Researcher: The target is an RNA recognition motif (RRM) domain from a vertebrate protein. The site is the face of its beta sheet and the nearby end of the chain, and the binder is a nanobody.

Target sequence: MNKLYIGNLSENAAPSDLESIFKDAKIPVSGPFLVKTGYAFVDCPDESWALKAIEALSGGPQPGRPSASALRRLP

Starting nanobody: QVQLVESGGGSVQAGGSLRLSCVASGDTDRILLMGWFRQAPGKEREGVAALFPAIGYPYYADSVKGRFTVSLDNAKNTVYLQMNSLKPEDTALYYCAAKGPGPDIRLTSSNFDYWGQGTQVTVSA

Predicted structure:
Amino acid sequence: MNKLYIGNLSENAAPSDLESIFKDAKIPVSGPFLVKTGYAFVDCPDESWALKAIEALSGGPQPGRPSASALRRLP
Amino acid sequence: QVQLVESGGGSVQAGGSLRLSCVASGDTDRILLMGWFRQAPGKEREGVAALFPAIGYPYYADSVKGRFTVSLDNAKNTVYLQMNSLKPEDTALYYCAAKGPGPDIRLTSSNFDYWGQGTQVTVSA
């Protein structure tokens, strides 16, 4: 299972914000970001990359960057 | 504010099936999760199944996986719980619940914001 939930986004977050964050962290994605008000979803190529995304992108608040509590693999 | 109205509960024999419905109204565009909880007498309320309406992604408690199916009709803002191969231990008051945006996606009662009144399901041996 390789889909991520991305929570605690600013209400104005755009797909391009998330694309930049994942690109800068060198985390590949296998489809577009589906962005809603305050949260988003994205597919990773596999479970290993999804776990790496959680580890790499967990941290304190930054514009468009999820916190550790905000990035989850879907069950 | 989100309002949830359940229906479809009843009594069946073991091995039978029931389909529960939950109609959501109000600020439904902001719902992150919709799902079902149940509470048997003398037990804590427990999560049964949920889905993410935005992407149609369902998930289940282990005790019901393979027997229950949660689904969504977006046009009607209605979530369903199809319960097959029912057992006496499935007897409980079933609640529809919904959660707004937030960091926690666990299927725990403290994590969900909006609740229906409950619909009784009784499964006889």

How should I read the outcomes?

Modeller: Every structure and every change in binding here is computed, not measured. Each step makes one replacement in the current lead, the best design so far, and is compared with it. Numbering runs sequentially along each chain rather than by an antibody scheme.

Researcher: In the binder's CDR2 loop, Ala54 touches target Lys36. What does aspartate in place of Ala54 do?

Modeller: Predicted binding is improved, and this becomes the current lead. Asp54 forms a salt bridge with Lys36, and also touches and hydrogen-bonds to target Tyr39. The carboxylate probably supplies the polar partner that a methyl group cannot.

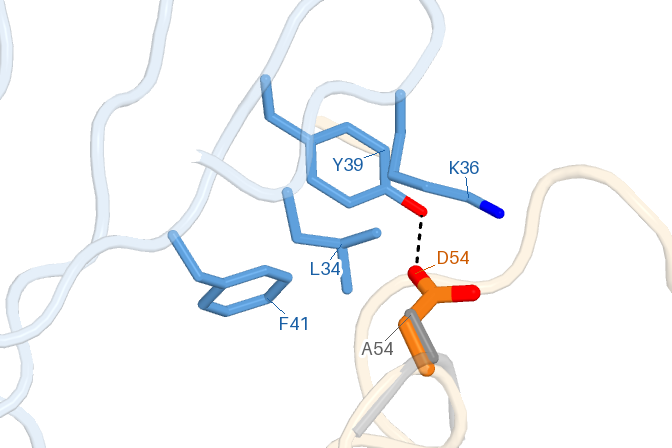
Aspartate (orange) in place of binder Ala54 (gray), with target Leu34, Lys36, Tyr39 and Phe41 in blue. Dashes in these pictures mark polar contacts in a single prediction; a bond that most other predictions lack is treated as absent in the text.

Researcher: Binder Tyr59 rests against target Pro75. What about lysine in place of Tyr59?

Modeller: That is a predicted loss, so tyrosine stays. Lysine makes no lasting contact with the target. A flexible, charged chain probably suits the proline ring less well than a flat aromatic face.

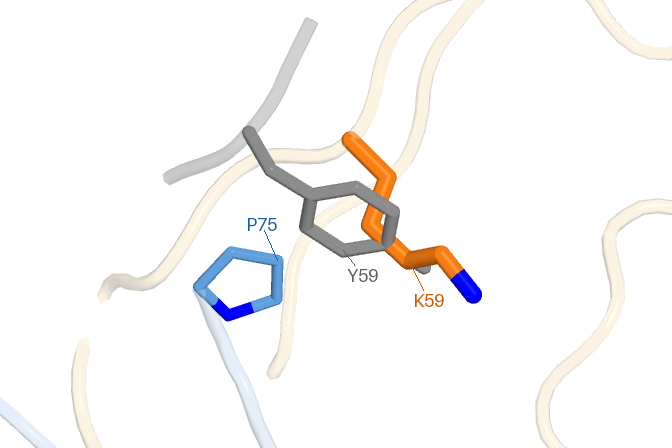
Lysine in place of binder Tyr59, near target Pro75.

Researcher: In CDR3, Ile105 lies against target Tyr5 and Arg72. How does phenylalanine in place of Ile105 fare?

Modeller: It is predicted to be helpful, and joins Asp54 in the current lead. Phe105 keeps both contacts and reaches target Leu74 and Pro75, so the larger ring seems to fill the space better. Elsewhere, binder Pro103 gains a backbone hydrogen bond to Arg72, binder Phe52 reaches Pro75, and Asp54 shifts its packing from target Tyr39 to Phe41.

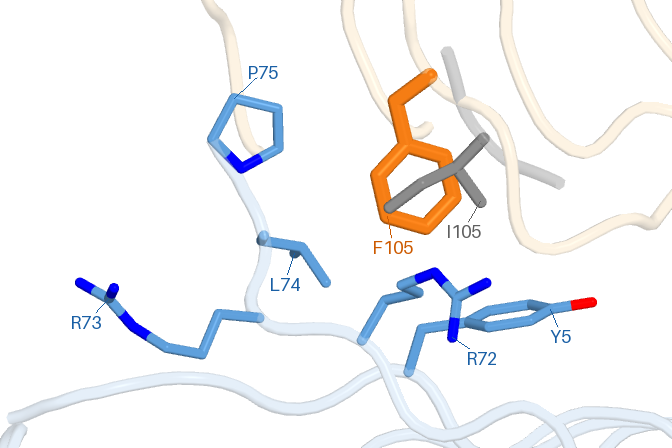
Phenylalanine in place of binder Ile105, among target Tyr5, Arg72, Leu74 and Pro75.

Researcher: Binder Tyr57 touches target Lys3, Leu74 and Pro75, and hydrogen-bonds to the Pro75 backbone. And with arginine in place of Tyr57?

Modeller: Predicted binding is reduced. Arginine keeps Leu74 and the hydrogen bond but stops packing against Lys3 and Pro75, although binder Ile55 picks up Lys3. Losing the ring and adding positive charge near a lysine may both matter.

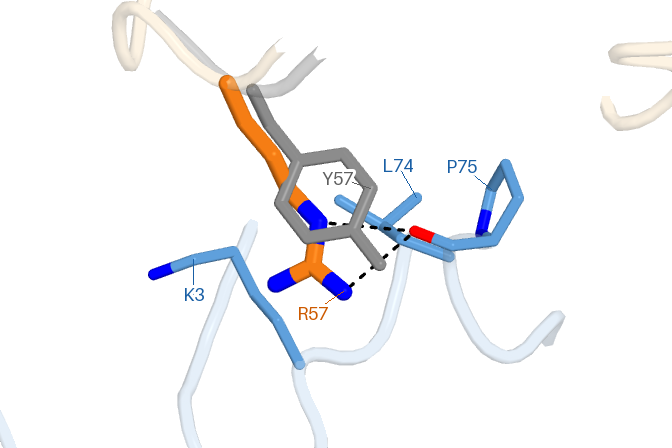
Arginine in place of binder Tyr57, with target Lys3, Leu74 and Pro75.

Researcher: In CDR1, Leu32 sits against target Tyr5 and Tyr39. What happens with tryptophan in place of Leu32?

Modeller: A large predicted loss. Tryptophan still touches both tyrosines, but binder Phe52 and Tyr57 lose their packing against target Pro75, and Asp54 leaves target Phe41. The bulk probably nudges CDR2 out of position.

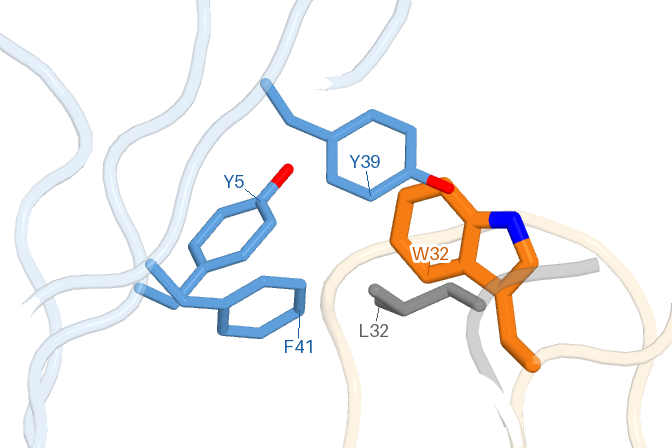
Tryptophan in place of binder Leu32, beside target Tyr5, Tyr39 and Phe41.

Researcher: What about tryptophan in place of Tyr57, whose ring meets target Lys3, Leu74 and Pro75?

Modeller: Predicted binding is essentially unchanged, and the current lead keeps tyrosine. Tryptophan gives up packing against Pro75 but retains Lys3, Leu74 and the hydrogen bond, while binder Ile55 again reaches Lys3. Set beside arginine, this suggests the position prefers an aromatic hydrogen-bond donor.

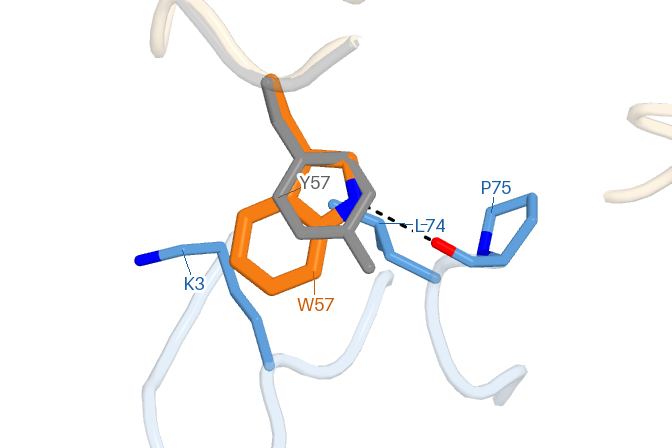
Tryptophan in place of binder Tyr57, with target Lys3, Leu74 and Pro75.

Researcher: Binder Asp54 pairs with target Lys36, hydrogen-bonds to Tyr39 and touches Phe41. What comes of tryptophan in place of Asp54?

Modeller: The replacement is predicted to be harmful. Tryptophan touches Lys36 and Tyr39 and keeps a hydrogen bond to the latter, while the Phe41 contact passes to binder Leu32. The salt bridge is gone, which suggests that charge is aspartate's advantage over both alanine and tryptophan.

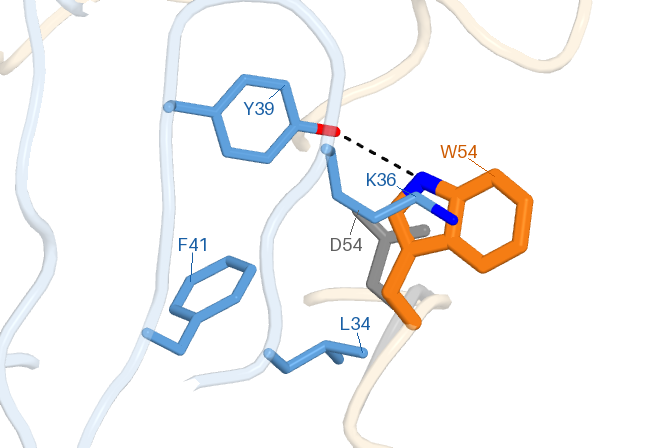
Tryptophan in place of binder Asp54, near target Leu34, Lys36, Tyr39 and Phe41.

Researcher: And tyrosine in place of Leu32, the neighbour of target Tyr5 and Tyr39?

Modeller: Predicted binding is sharply reduced. The nanobody cannot be placed reliably on the target, so there are no contacts to interpret. Taken with tryptophan, it hints that a large aromatic does not fit here.

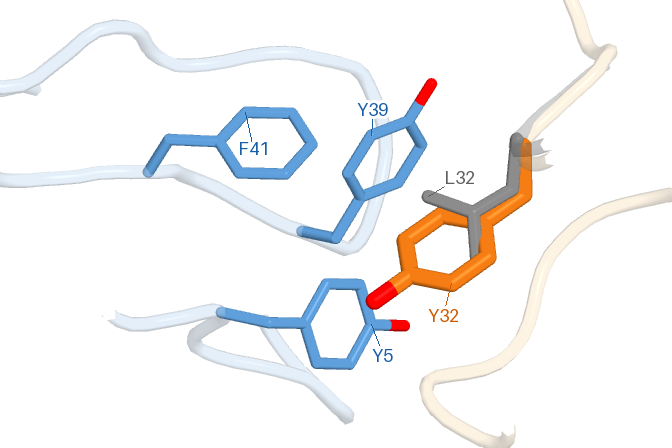
Tyrosine in place of binder Leu32, overlaid on the current lead's pose, with target Tyr5, Tyr39 and Phe41.

Researcher: Binder Phe52 contacts target Phe41, Leu74 and Pro75. What does glutamate in place of Phe52 give?

Modeller: The predicted loss is large, and the model settles on no trustworthy arrangement of the complex. Those three target residues are nonpolar, so a carboxylate would probably shed water without finding a partner.

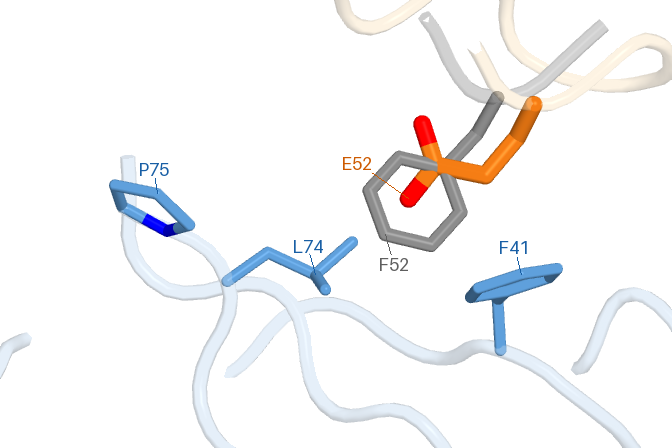
Glutamate in place of binder Phe52, with target Phe41, Leu74 and Pro75.

Researcher: Pro101 in CDR3 leans on target Tyr39. How about lysine in place of Pro101?

Modeller: It is predicted to be harmless but brings no clear gain, so proline stays. Lysine still touches Tyr39, perhaps through its hydrocarbon stem. Binder Leu32 gains contact with target Phe41, while binder Pro103 loses its hydrogen bond to target Arg72.

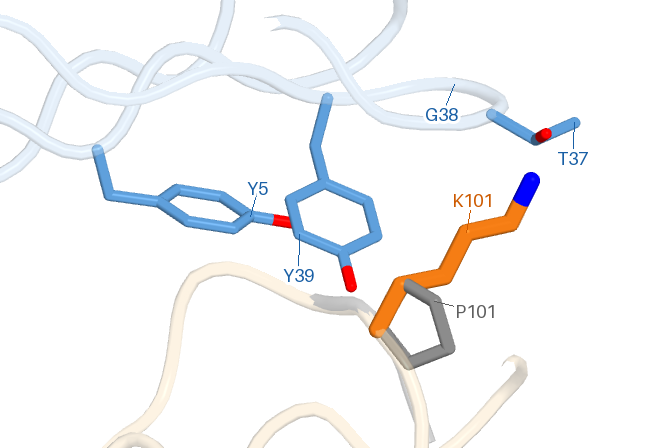
Lysine in place of binder Pro101, near target Tyr5, Thr37, Gly38 and Tyr39.

Researcher: The backbone of binder Gly102 hydrogen-bonds to target Tyr5. What follows from phenylalanine in place of Gly102?

Modeller: Predicted binding is greatly reduced. The position no longer holds any stable contact, binder Pro103 stops packing against target Arg72, and Asp54 leaves target Phe41. The loop probably needs glycine's small size or backbone freedom to approach Tyr5.

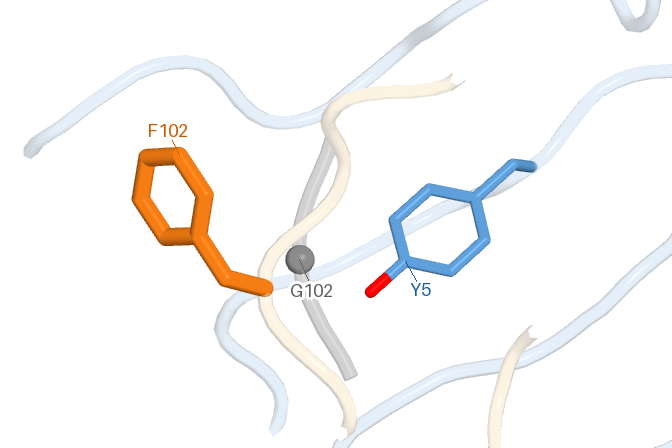
Phenylalanine in place of binder Gly102, near target Tyr5.

Researcher: Returning to the proline against target Tyr39, what about tyrosine in place of Pro101?

Modeller: This is a predicted loss. Tyrosine keeps the Tyr39 contact, and binder Pro103 loses its hydrogen bond to target Arg72. Lysine loses that bond too without a penalty, so these contacts do not explain the result.

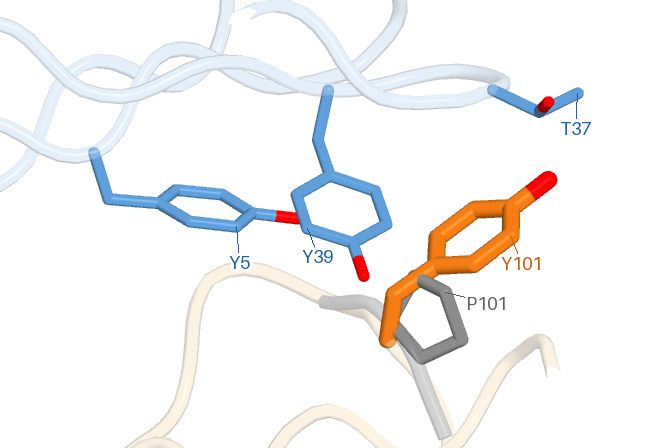
Tyrosine in place of binder Pro101, beside target Tyr5, Thr37 and Tyr39.

Researcher: Binder Phe105 spans target Tyr5, Arg72, Leu74 and Pro75. How does aspartate in place of Phe105 compare?

Modeller: It is predicted to be very harmful. Aspartate forms a salt bridge with Arg72 and still touches Pro75, but loses Tyr5 and Leu74. Binder Arg30 gains a hydrogen bond to the target Thr37 backbone, and binder Ile55 reaches target Lys3. Broad nonpolar coverage appears to be worth more than all these additions.

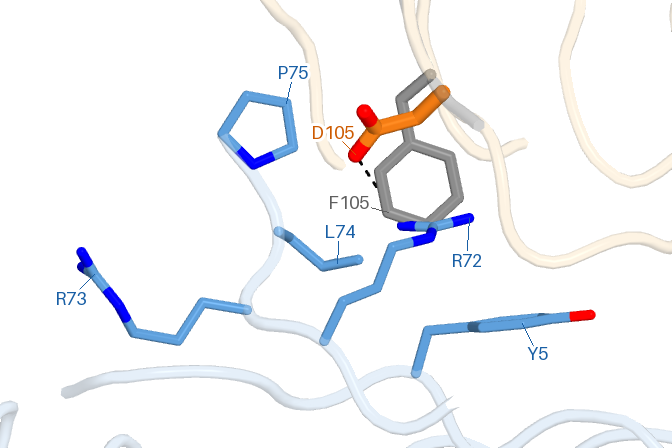
Aspartate in place of binder Phe105, among target Tyr5, Arg72, Leu74 and Pro75.

Researcher: What about leucine in place of Phe52, against target Phe41, Leu74 and Pro75?

Modeller: Predicted binding is reduced. Leucine keeps Phe41 and Leu74 but misses Pro75, and the hydrogen bond from binder Pro103 to target Arg72 disappears. Being nonpolar probably makes it less costly than glutamate, but it seems to lack the ring's reach.

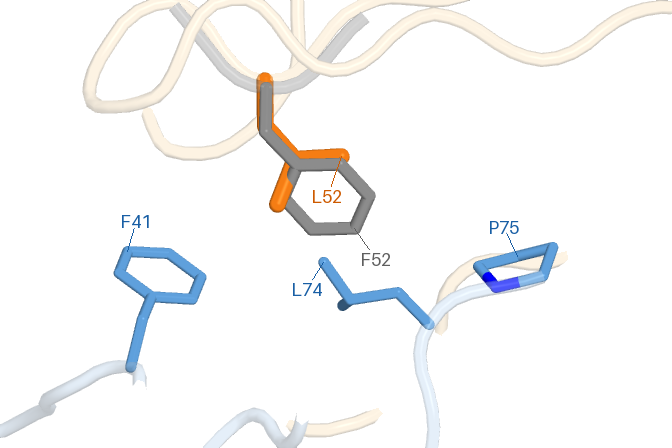
Leucine in place of binder Phe52, with target Phe41, Leu74 and Pro75.

Researcher: And isoleucine in place of Gly102, where the backbone bonds to target Tyr5?

Modeller: A large predicted loss results. Isoleucine finds no steady partner, and three packing contacts go: binder Asp54 with target Phe41, binder Pro103 with target Arg72, and binder Phe105 with target Leu74. As with phenylalanine, a bulky side chain apparently disturbs the loop's fit.

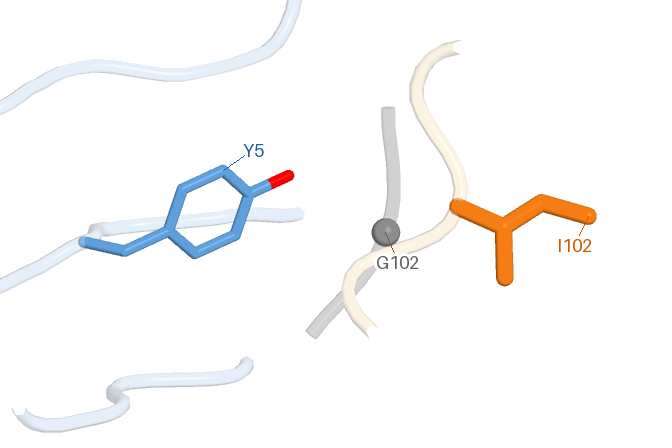
Isoleucine in place of binder Gly102, near target Tyr5.

Researcher: What does asparagine in place of Tyr59 do, where the ring rests on target Pro75?

Modeller: It is predicted to be strongly harmful. Asparagine only grazes Pro75. Like lysine, it probably cannot substitute for the aromatic surface, though the contacts do not show why it costs more.

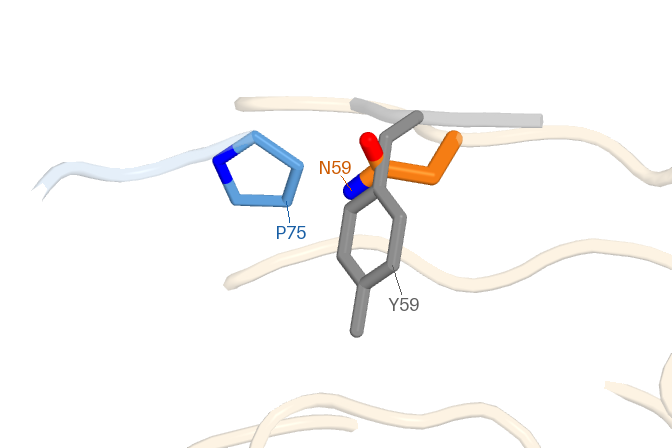
Asparagine in place of binder Tyr59, near target Pro75.

Researcher: Which design comes out best overall?

Modeller: The one with aspartate in place of Ala54 and phenylalanine in place of Ile105. Its predicted binding is greatly improved over the start, and its interface is modelled with confidence.

Final nanobody: QVQLVESGGGSVQAGGSLRLSCVASGDTDRILLMGWFRQAPGKEREGVAALFPDIGYPYYADSVKGRFTVSLDNAKNTVYLQMNSLKPEDTALYYCAAKGPGPDFRLTSSNFDYWGQGTQVTVSA

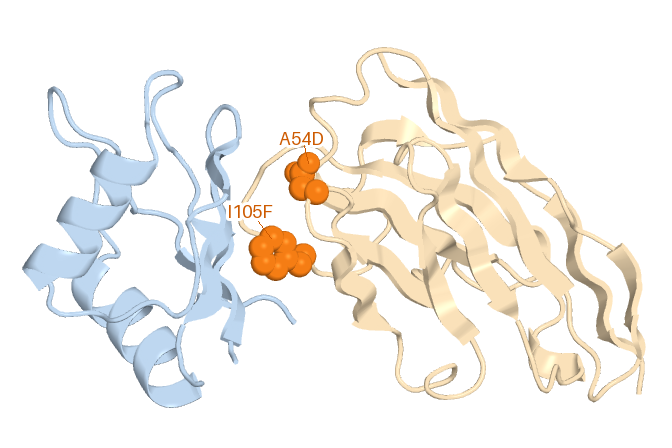
The final complex, with the target pale blue, the binder pale orange, and binder Asp54 and Phe105 as orange spheres.

Researcher: So what does this target want from a binder?

Modeller: The predictions favor aromatic coverage of target Tyr5, Phe41, Leu74 and Pro75. On the binder, that means phenylalanine at 52 and 105, tyrosine at 59, and tyrosine or tryptophan at 57, where a hydrogen bond reaches the target backbone. They also favor aspartate at 54, opposite target Lys36, a modest nonpolar leucine at 32, and glycine at 102 for the backbone bond to target Tyr5. Binder position 101 accepts proline or lysine better than tyrosine.

They disfavor large aromatics at 32, bulk at 102, giving up the charge at 54, and trading the interface rings for charged or small polar side chains, even when a new salt bridge comes with the trade.